# Side-chain changes in a minibinder against a DUF3158 protein

The target was a DUF3158 domain-containing protein from Pasteurellaceae, and the sequence used may represent a single domain of it.

Target sequence: MNVYSLIPEDMYKTLTQKTNLNGFIRSLFGKIENIETYELLLDEAHKVRQGFIELQPAMIKGISENLISTLPLLFIKDNASRSGASYLRWRNISNSKNGEFAWRSIILDPNQPESLKASLVQAEKERITLNMQMAIIAHIIRQLTECKDKLNQIEQYVK

The starting design was a 90-residue minibinder: MSYPEYARSQGLKAGRRRIRIDGKLRNVLRMVAPLSKIPEVMELHRRARNEGRIEAKVIQRGRELLVNIVPKDEESARYVISKLAAIVRS

Here is the predicted structure of the unmutated complex.
């Protein structure tokens, strides 16, 4: 067990069991010939995005038992209202400096324990990965929506 | 003997403080550990909290950890104080 990890050990297993993630990815790169198939893919994509969003509280809660909790740093959710995505961001709760600057200051401080730095590095790697995955699913939803709209427009032209 | 007095008898720097935990002011027992012991202190904190013995907030100040606890009862207080003292001595 990685004592520094904030992601629960079975998090991605749970995600693939609760959503049709693997089937969705396979279907996305198949033939898509009608609006109904785009609508089914969009429904699955929204379920996948929601699955990722529902995992974020566990990571945020993990801070309280992590070495990071001794610092005035925590994750916050940053909701992207246009895409419906949700991203994790560092927050510094003790002063007005942003959390990323505070994170870097601790990493660069030679007087900080290596175990604390290891926790901060692990958390940042996990934040980057989760945000990348969220960005990808948000982009897929956007593309599917645009394609569905284009197909609707074509059908109106030939009516 | 008060919790700060017991902690001091075990070799800990200790006192009472009022700090904010989850938005509410709490009267805590504050004890001090060296920053180098952060893994051991946080393991004790996690264990004692999970067993329902304490509410706690461990914060860094300079090269020290401020271990702030609100123990459930005297047994829990003495348990955490003794374990923390052992960590500090190690």
């Amino acid at each position: 067990m990685n004592v520094y990890s904030l992601i629960p050990e079975d998090m991605y297993k749970t995600l693939t069991q609760k959503t049709n993630l693997n089937g969705f990815i396979r279907s996305l790169f198949g033939k898509i010939e009608n609006i109904e198939t785009y609508e089914l893919l969009l429904d699955e994509a929204h379920k996948v995005r929601q699955g990722f969003i529902e995992l974020q509280p566990a990571m945020i809660k993990g801070i309280s038992e992590n070495l990071i909790s001794t610092l005035p740093l925590l994750f916050i959710k940053d909701n992207a209202s246009r895409s419906g995505a949700s991203y994790l961001r560092w927050r510094n709760i003790s002063n007005s400096k942003n959390g990323e600057f505070a994170w870097r200051s601790i990493i660069l401080d030679p007087n900080q324990p290596e175990s604390l730095k290891a926790s901060l590095v692990q958390a940042e790697k996990e934040r980057i990965t989760l945000n990348m995955q969220m960005a990808i699913i948000a982009h897929i939803i956007r593309q599917l929506t645009e394609c569905k709209d284009k197909l609707n427009q074509i059908e109106q032209y030939v009516k | 003997m008060s919790y700060p007095e017991y902690a001091r008898s075990q070799g800990l720097k200790a006192g009472r403080r009022r700090i904010r935990i989850d938005g509410k002011l709490r009267n805590v027992l504050r004890m001090v550990a060296p920053l180098s012991k952060i893994p051991e202190v946080m393991e004790l904190h996690r264990r004692a909290r999970n067993e329902g013995r304490i509410e706690a907030k461990v914060i860094q100040r300079g090269r020290e950890l401020l271990v702030n606890i609100v123990p459930k009862d005297e047994e829990s207080a003495r348990y955490v104080i003794s374990k923390l003292a052992a960590i500090v001595r190690s």

The site on the target comprised two stretches of helix and loop. One held S64, E65, N66, L67, S69, T70 and L71, and the other N111, Q112, P113, S115 and L116. All structures and binding outcomes here were computed, and none was tested by experiment. Each mutant was compared with the parent sequence, meaning the best design at that point, and its changes were carried forward only where stated.

## The nonpolar contacts around target T70

The first mutant combined M42F and L65F. Binder M42, in helix 2, lay against target L67 and T70, and binder L65, in strand 4, also met T70. Against the target, this form was predicted to perform on a par with the parent sequence, which was retained. F42 additionally reached target E65 and N66, and F65 stayed on T70. Elsewhere, binder P39 replaced L35 against target P113, and binder I38 lost target L67, so gains and losses may have cancelled.

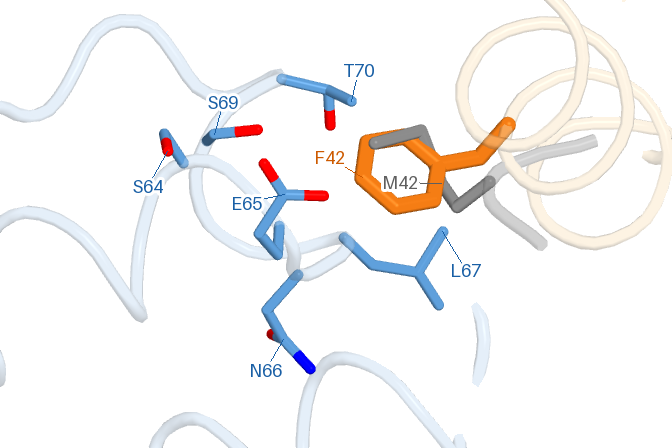
M42F is shown near target E65, N66, L67 and T70, with the old side chain gray, the new one orange and the target residues blue. Only one of the repeated predictions is pictured each time, with dashes for its possible hydrogen bonds; some don't hold up in repeat predictions, and the text doesn't count them.

L65N put a small polar amide in place of the leucine touching target T70. With this change, the binder's predicted affinity slipped. No reliable bound structure emerged, but the earlier tolerance of phenylalanine suggested that the position preferred a nonpolar partner for the threonine's methyl group.

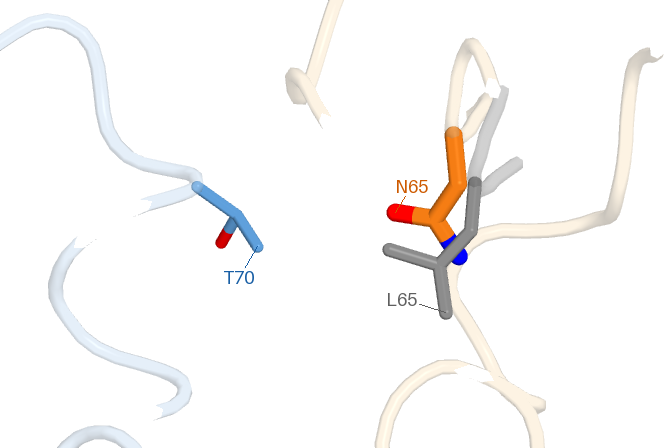
L65N is shown beside target T70.

## The polar contacts of helix 2 and strand 3

R49Y and Q60Y were made together. Binder R49, in helix 2, formed a salt bridge with target E65. Binder Q60, in strand 3, shared a backbone-to-backbone hydrogen bond with target T70 and also bonded to target Q112. According to the model, the pair likely diminished binding greatly. The mutant could not be placed with confidence. Tyrosine lacks the charge for a salt bridge, although this mutant could not separate that loss from the effect of Q60Y.

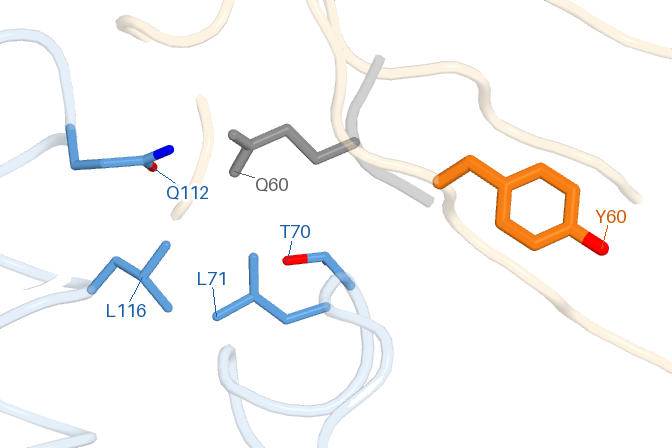
Q60Y, laid onto the parent's pose, is shown with target T70, L71, Q112 and L116.

Q60E kept the shape of the glutamine that bonded to target T70 and Q112 but gave it a negative charge. This variant's modelled grip was far looser than before. Its bound position was uncertain; plausibly, the site needed the amide's hydrogen-bond donor or disfavored a partly buried charge.

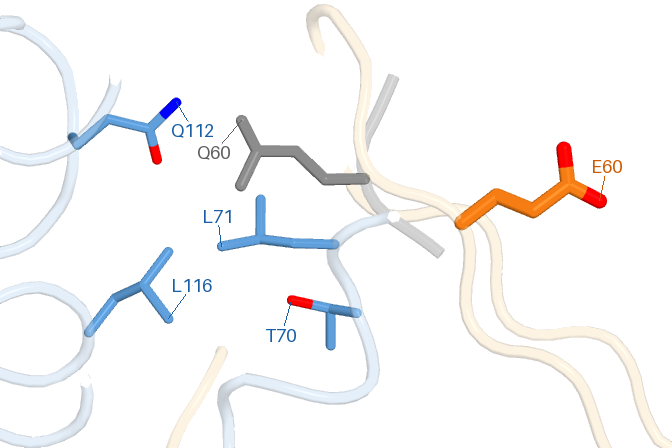
Q60E, laid onto the parent's pose, is shown with target T70, L71, Q112 and L116.

## Strand 2, away from the contact surface

L29V shortened a binder residue in strand 2 that had no consistent contact with the target. The valine form was predicted to perform better than the parent sequence and was carried forward. V29 made no steady contact either, so the interface did not explain the gain. Valine's preference for strands may have helped the fold.

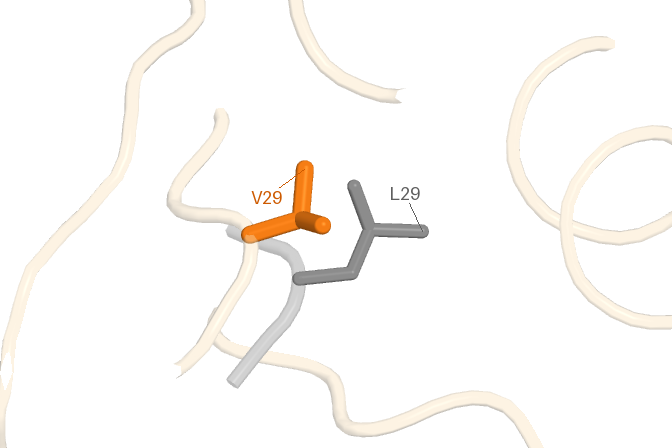
L29V is shown, with no target residue near enough to draw.

## The surface facing target L67, T70 and N111 to S115

The next mutant carried I38Y, R63Q and L65F. Binder I38, in helix 2, rested on target L67 and P113; the loop residue R63 hydrogen-bonded to target N111; and L65 touched target T70. With these changes, computed affinity fell steeply. No dependable complex was obtained. Since L65F had been tolerated alongside M42F, the other two changes were the likelier causes, though neither was isolated.

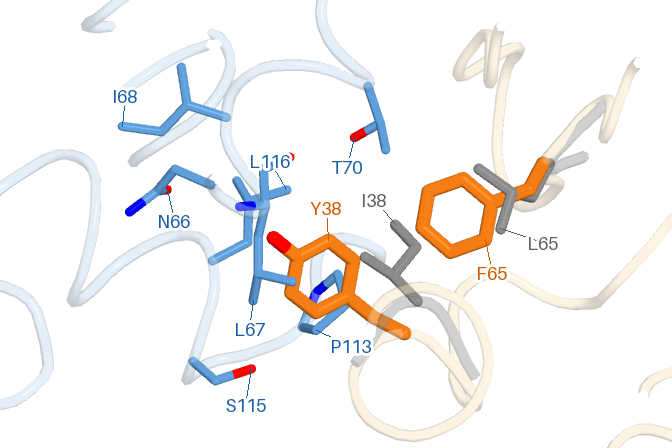
I38Y and L65F, laid onto the parent's pose, are shown near target L67, T70, P113 and L116.

M42Y and I59Y replaced the methionine lying against target L67 and T70 and a strand 3 isoleucine that only grazed T70. The model indicated that binding was likely much diminished. It gave no convincing placement. Burying a hydroxyl at position 42, where phenylalanine had been accepted, might have been costly, but I59Y could equally have been responsible.

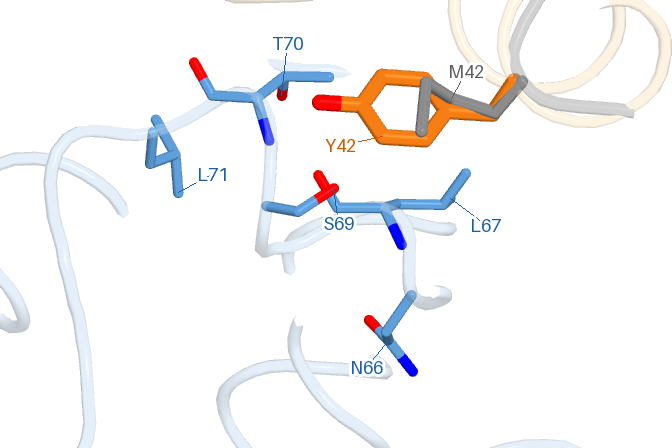
M42Y, laid onto the parent's pose, is shown near target N66, L67 and T70.

P39D and N50H both lay in helix 2. Binder P39 only brushed target L67 and S115, while N50 had no lasting target contact. The variant's predicted grip was tighter than before, and both changes were kept. D39 formed a hydrogen bond to target S115, whereas H50 found no steady partner. A carboxylate pairs well with a serine hydroxyl, which offered one explanation, but neither change was tested alone.

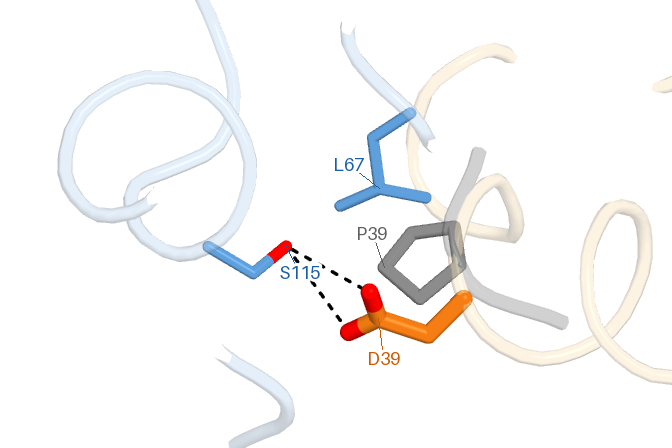
P39D is shown with target L67 and S115.

R63E reversed the charge of the loop residue that lay against target N111 and hydrogen-bonded to it. This form was computed to perform far worse than the parent sequence. E63 still bonded to N111 but no longer packed against it. Arginine's length or positive charge therefore probably mattered, perhaps because the acidic target residue D109 was nearby.

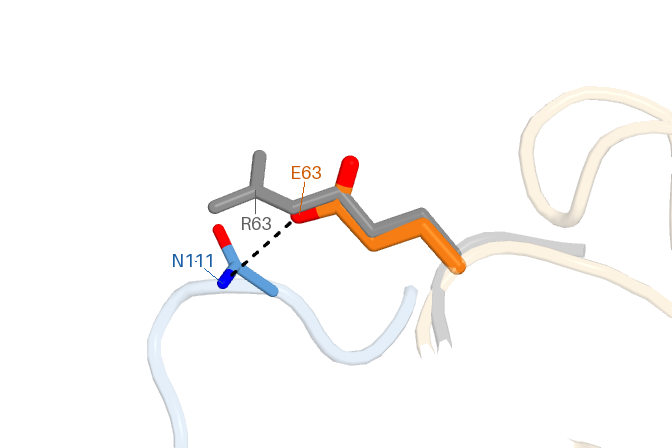
R63E is shown beside target N111.

## Positions outside the contact surface

M31F in strand 2, E43K in helix 2 and E74P in helix 3 altered binder residues with no persistent target contact. Where these changes were made, predicted affinity climbed, and all three entered the parent sequence. The new residues also lacked steady contacts, leaving the gain unexplained. Effects on the fold or a more positive net charge were possible, but no single change could be credited.

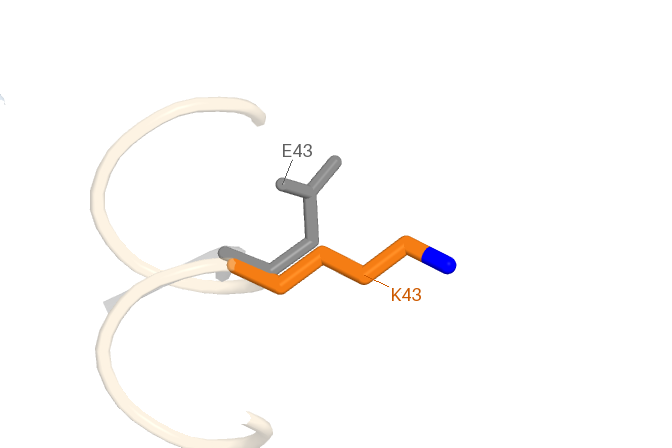
E43K is shown, with no target residue near enough to draw.

## The contacts with target E65, Q112 and S115

R46S shortened a helix 2 arginine that lay along target E65 and hydrogen-bonded to its backbone. By the model's account, the change likely weakened binding severely. S46 scarcely reached E65, and a new hydrogen bond from binder Q60 to target T70 did not compensate. Serine was apparently too short to span the gap.

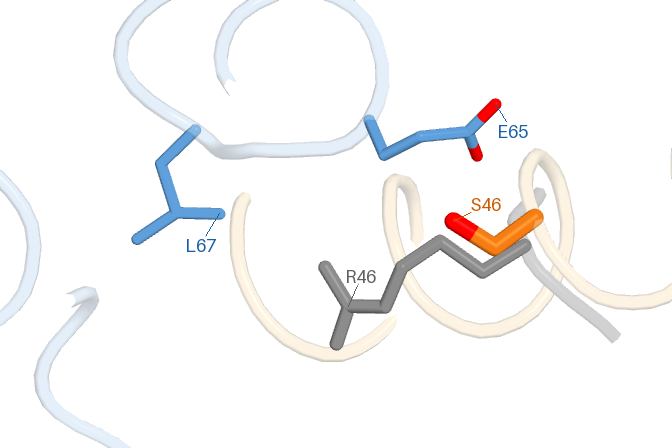
R46S is shown with target E65 and L67.

Q60Y was then made alone, at the glutamine that bonded to target T70 and Q112 and now also leaned on T70. The variant's expected grip was much looser than before. Y60 kept both bonds and added contacts with target L71 and L116, while binder R63 exchanged its hydrogen bond to target N111 for a salt bridge with target D109. The contacts did not readily explain the loss, though the ring may have disturbed a fit suited to a slim, neutral amide.

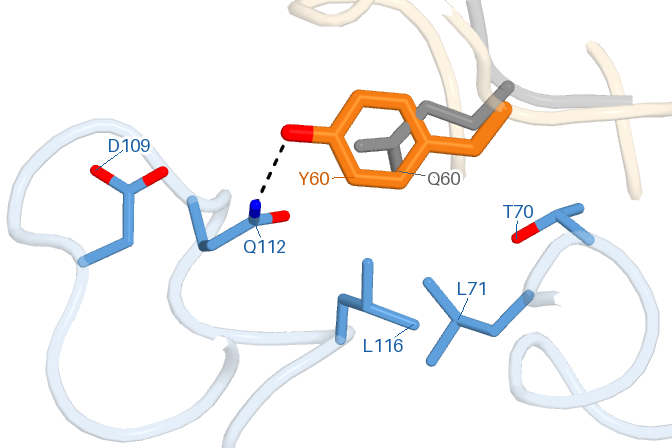
Q60Y is shown with target T70, L71, D109, Q112 and L116.

I38F, R49K and R63N were introduced together. Binder I38 touched target L67, T70 and P113, R49 paired with target E65, and R63 bonded to target N111. Against the target, this form was predicted to fare far worse than the parent sequence. F38 traded target L67 for L116, K49 and N63 hardly reached their partners, and binder R46 stopped packing against E65. Lysine's charge did not preserve the salt bridge here, suggesting that reach mattered, but the loss could not be assigned to one change.

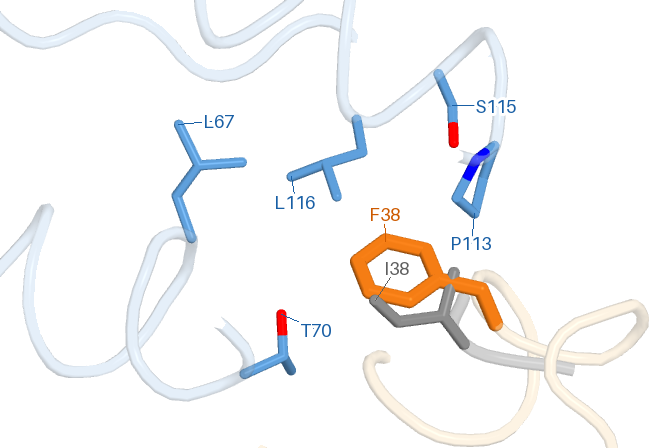
I38F is shown near target L67, T70, P113 and L116.

D39H replaced the aspartate that hydrogen-bonded to target S115. With histidine there, modelled affinity dropped sharply. H39 kept the bond and also touched target L67, and binder Q60 gained a bond to target T70, so the contacts did not account for the drop. Aspartate's small size or negative charge may have been important.

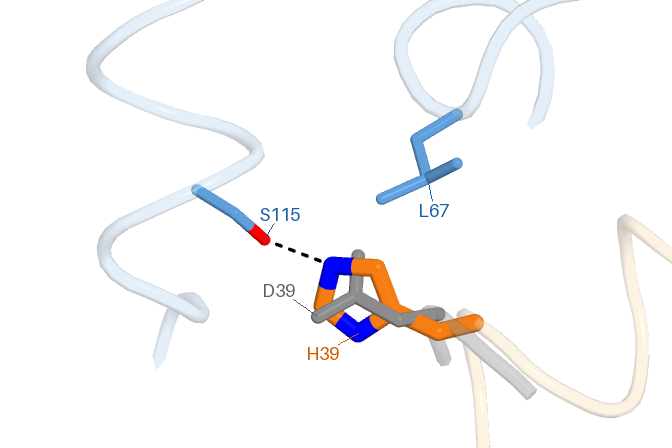
D39H is shown with target L67 and S115.

R46Q placed an amide where arginine had rested on target E65 and bonded to its backbone. The model suggested that this likely diminished binding. Q46 retained the hydrogen bond but lost the packing. The penalty was smaller than with serine, which lost both, consistent with each interaction contributing.

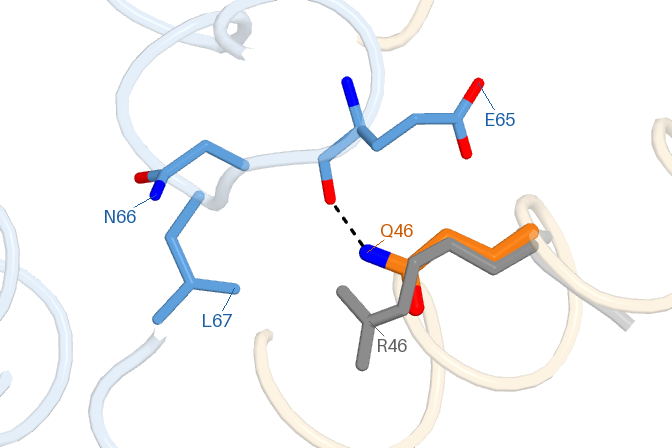
R46Q is shown with target E65, N66 and L67.

## The whole interface

The best design carried L29V, M31F, P39D, E43K, N50H and E74P. It was predicted to bind far better than the starting design, with moderate confidence in the modelled interface.

Final sequence: MSYPEYARSQGLKAGRRRIRIDGKLRNVVRFVAPLSKIDEVMKLHRRARHEGRIEAKVIQRGRELLVNIVPKDPESARYVISKLAAIVRS

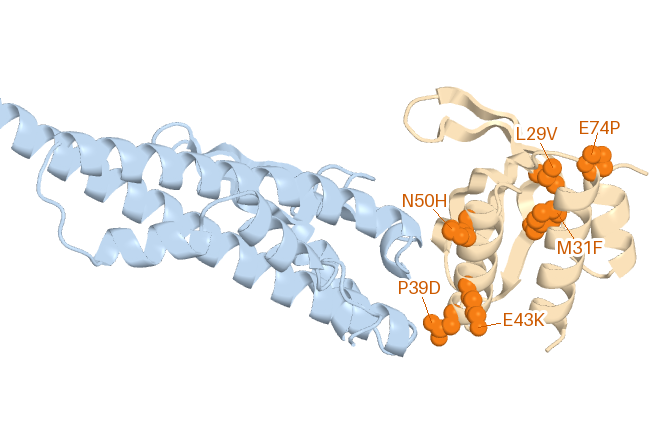
The final complex is shown with the target pale blue, the binder pale orange and the side chains that differ from the start as orange spheres.

The predictions favored a nonpolar patch, formed by binder L35, I38, M42, V58 and L65, over target L67, T70 and P113. Around it, they favored aspartate at 39 for target S115, glutamine at 60 for target T70 and Q112, and long arginines at 46 and 63 for target E65 and N111, respectively. Binder R49 added a salt bridge to E65, and binder K57 bonded to the backbone of target S69, although the former was never changed alone and the latter never changed at all.

The predictions disfavored shortening R46, reversing the charge at 63, glutamate or tyrosine at 60, histidine at 39 and asparagine at 65. No mutant with a new aromatic ring at the interface improved predicted binding, even when it added contacts. The favored designs kept the existing nonpolar patch and polar anchors, and differed at a lightly engaged position and at residues outside the contact surface.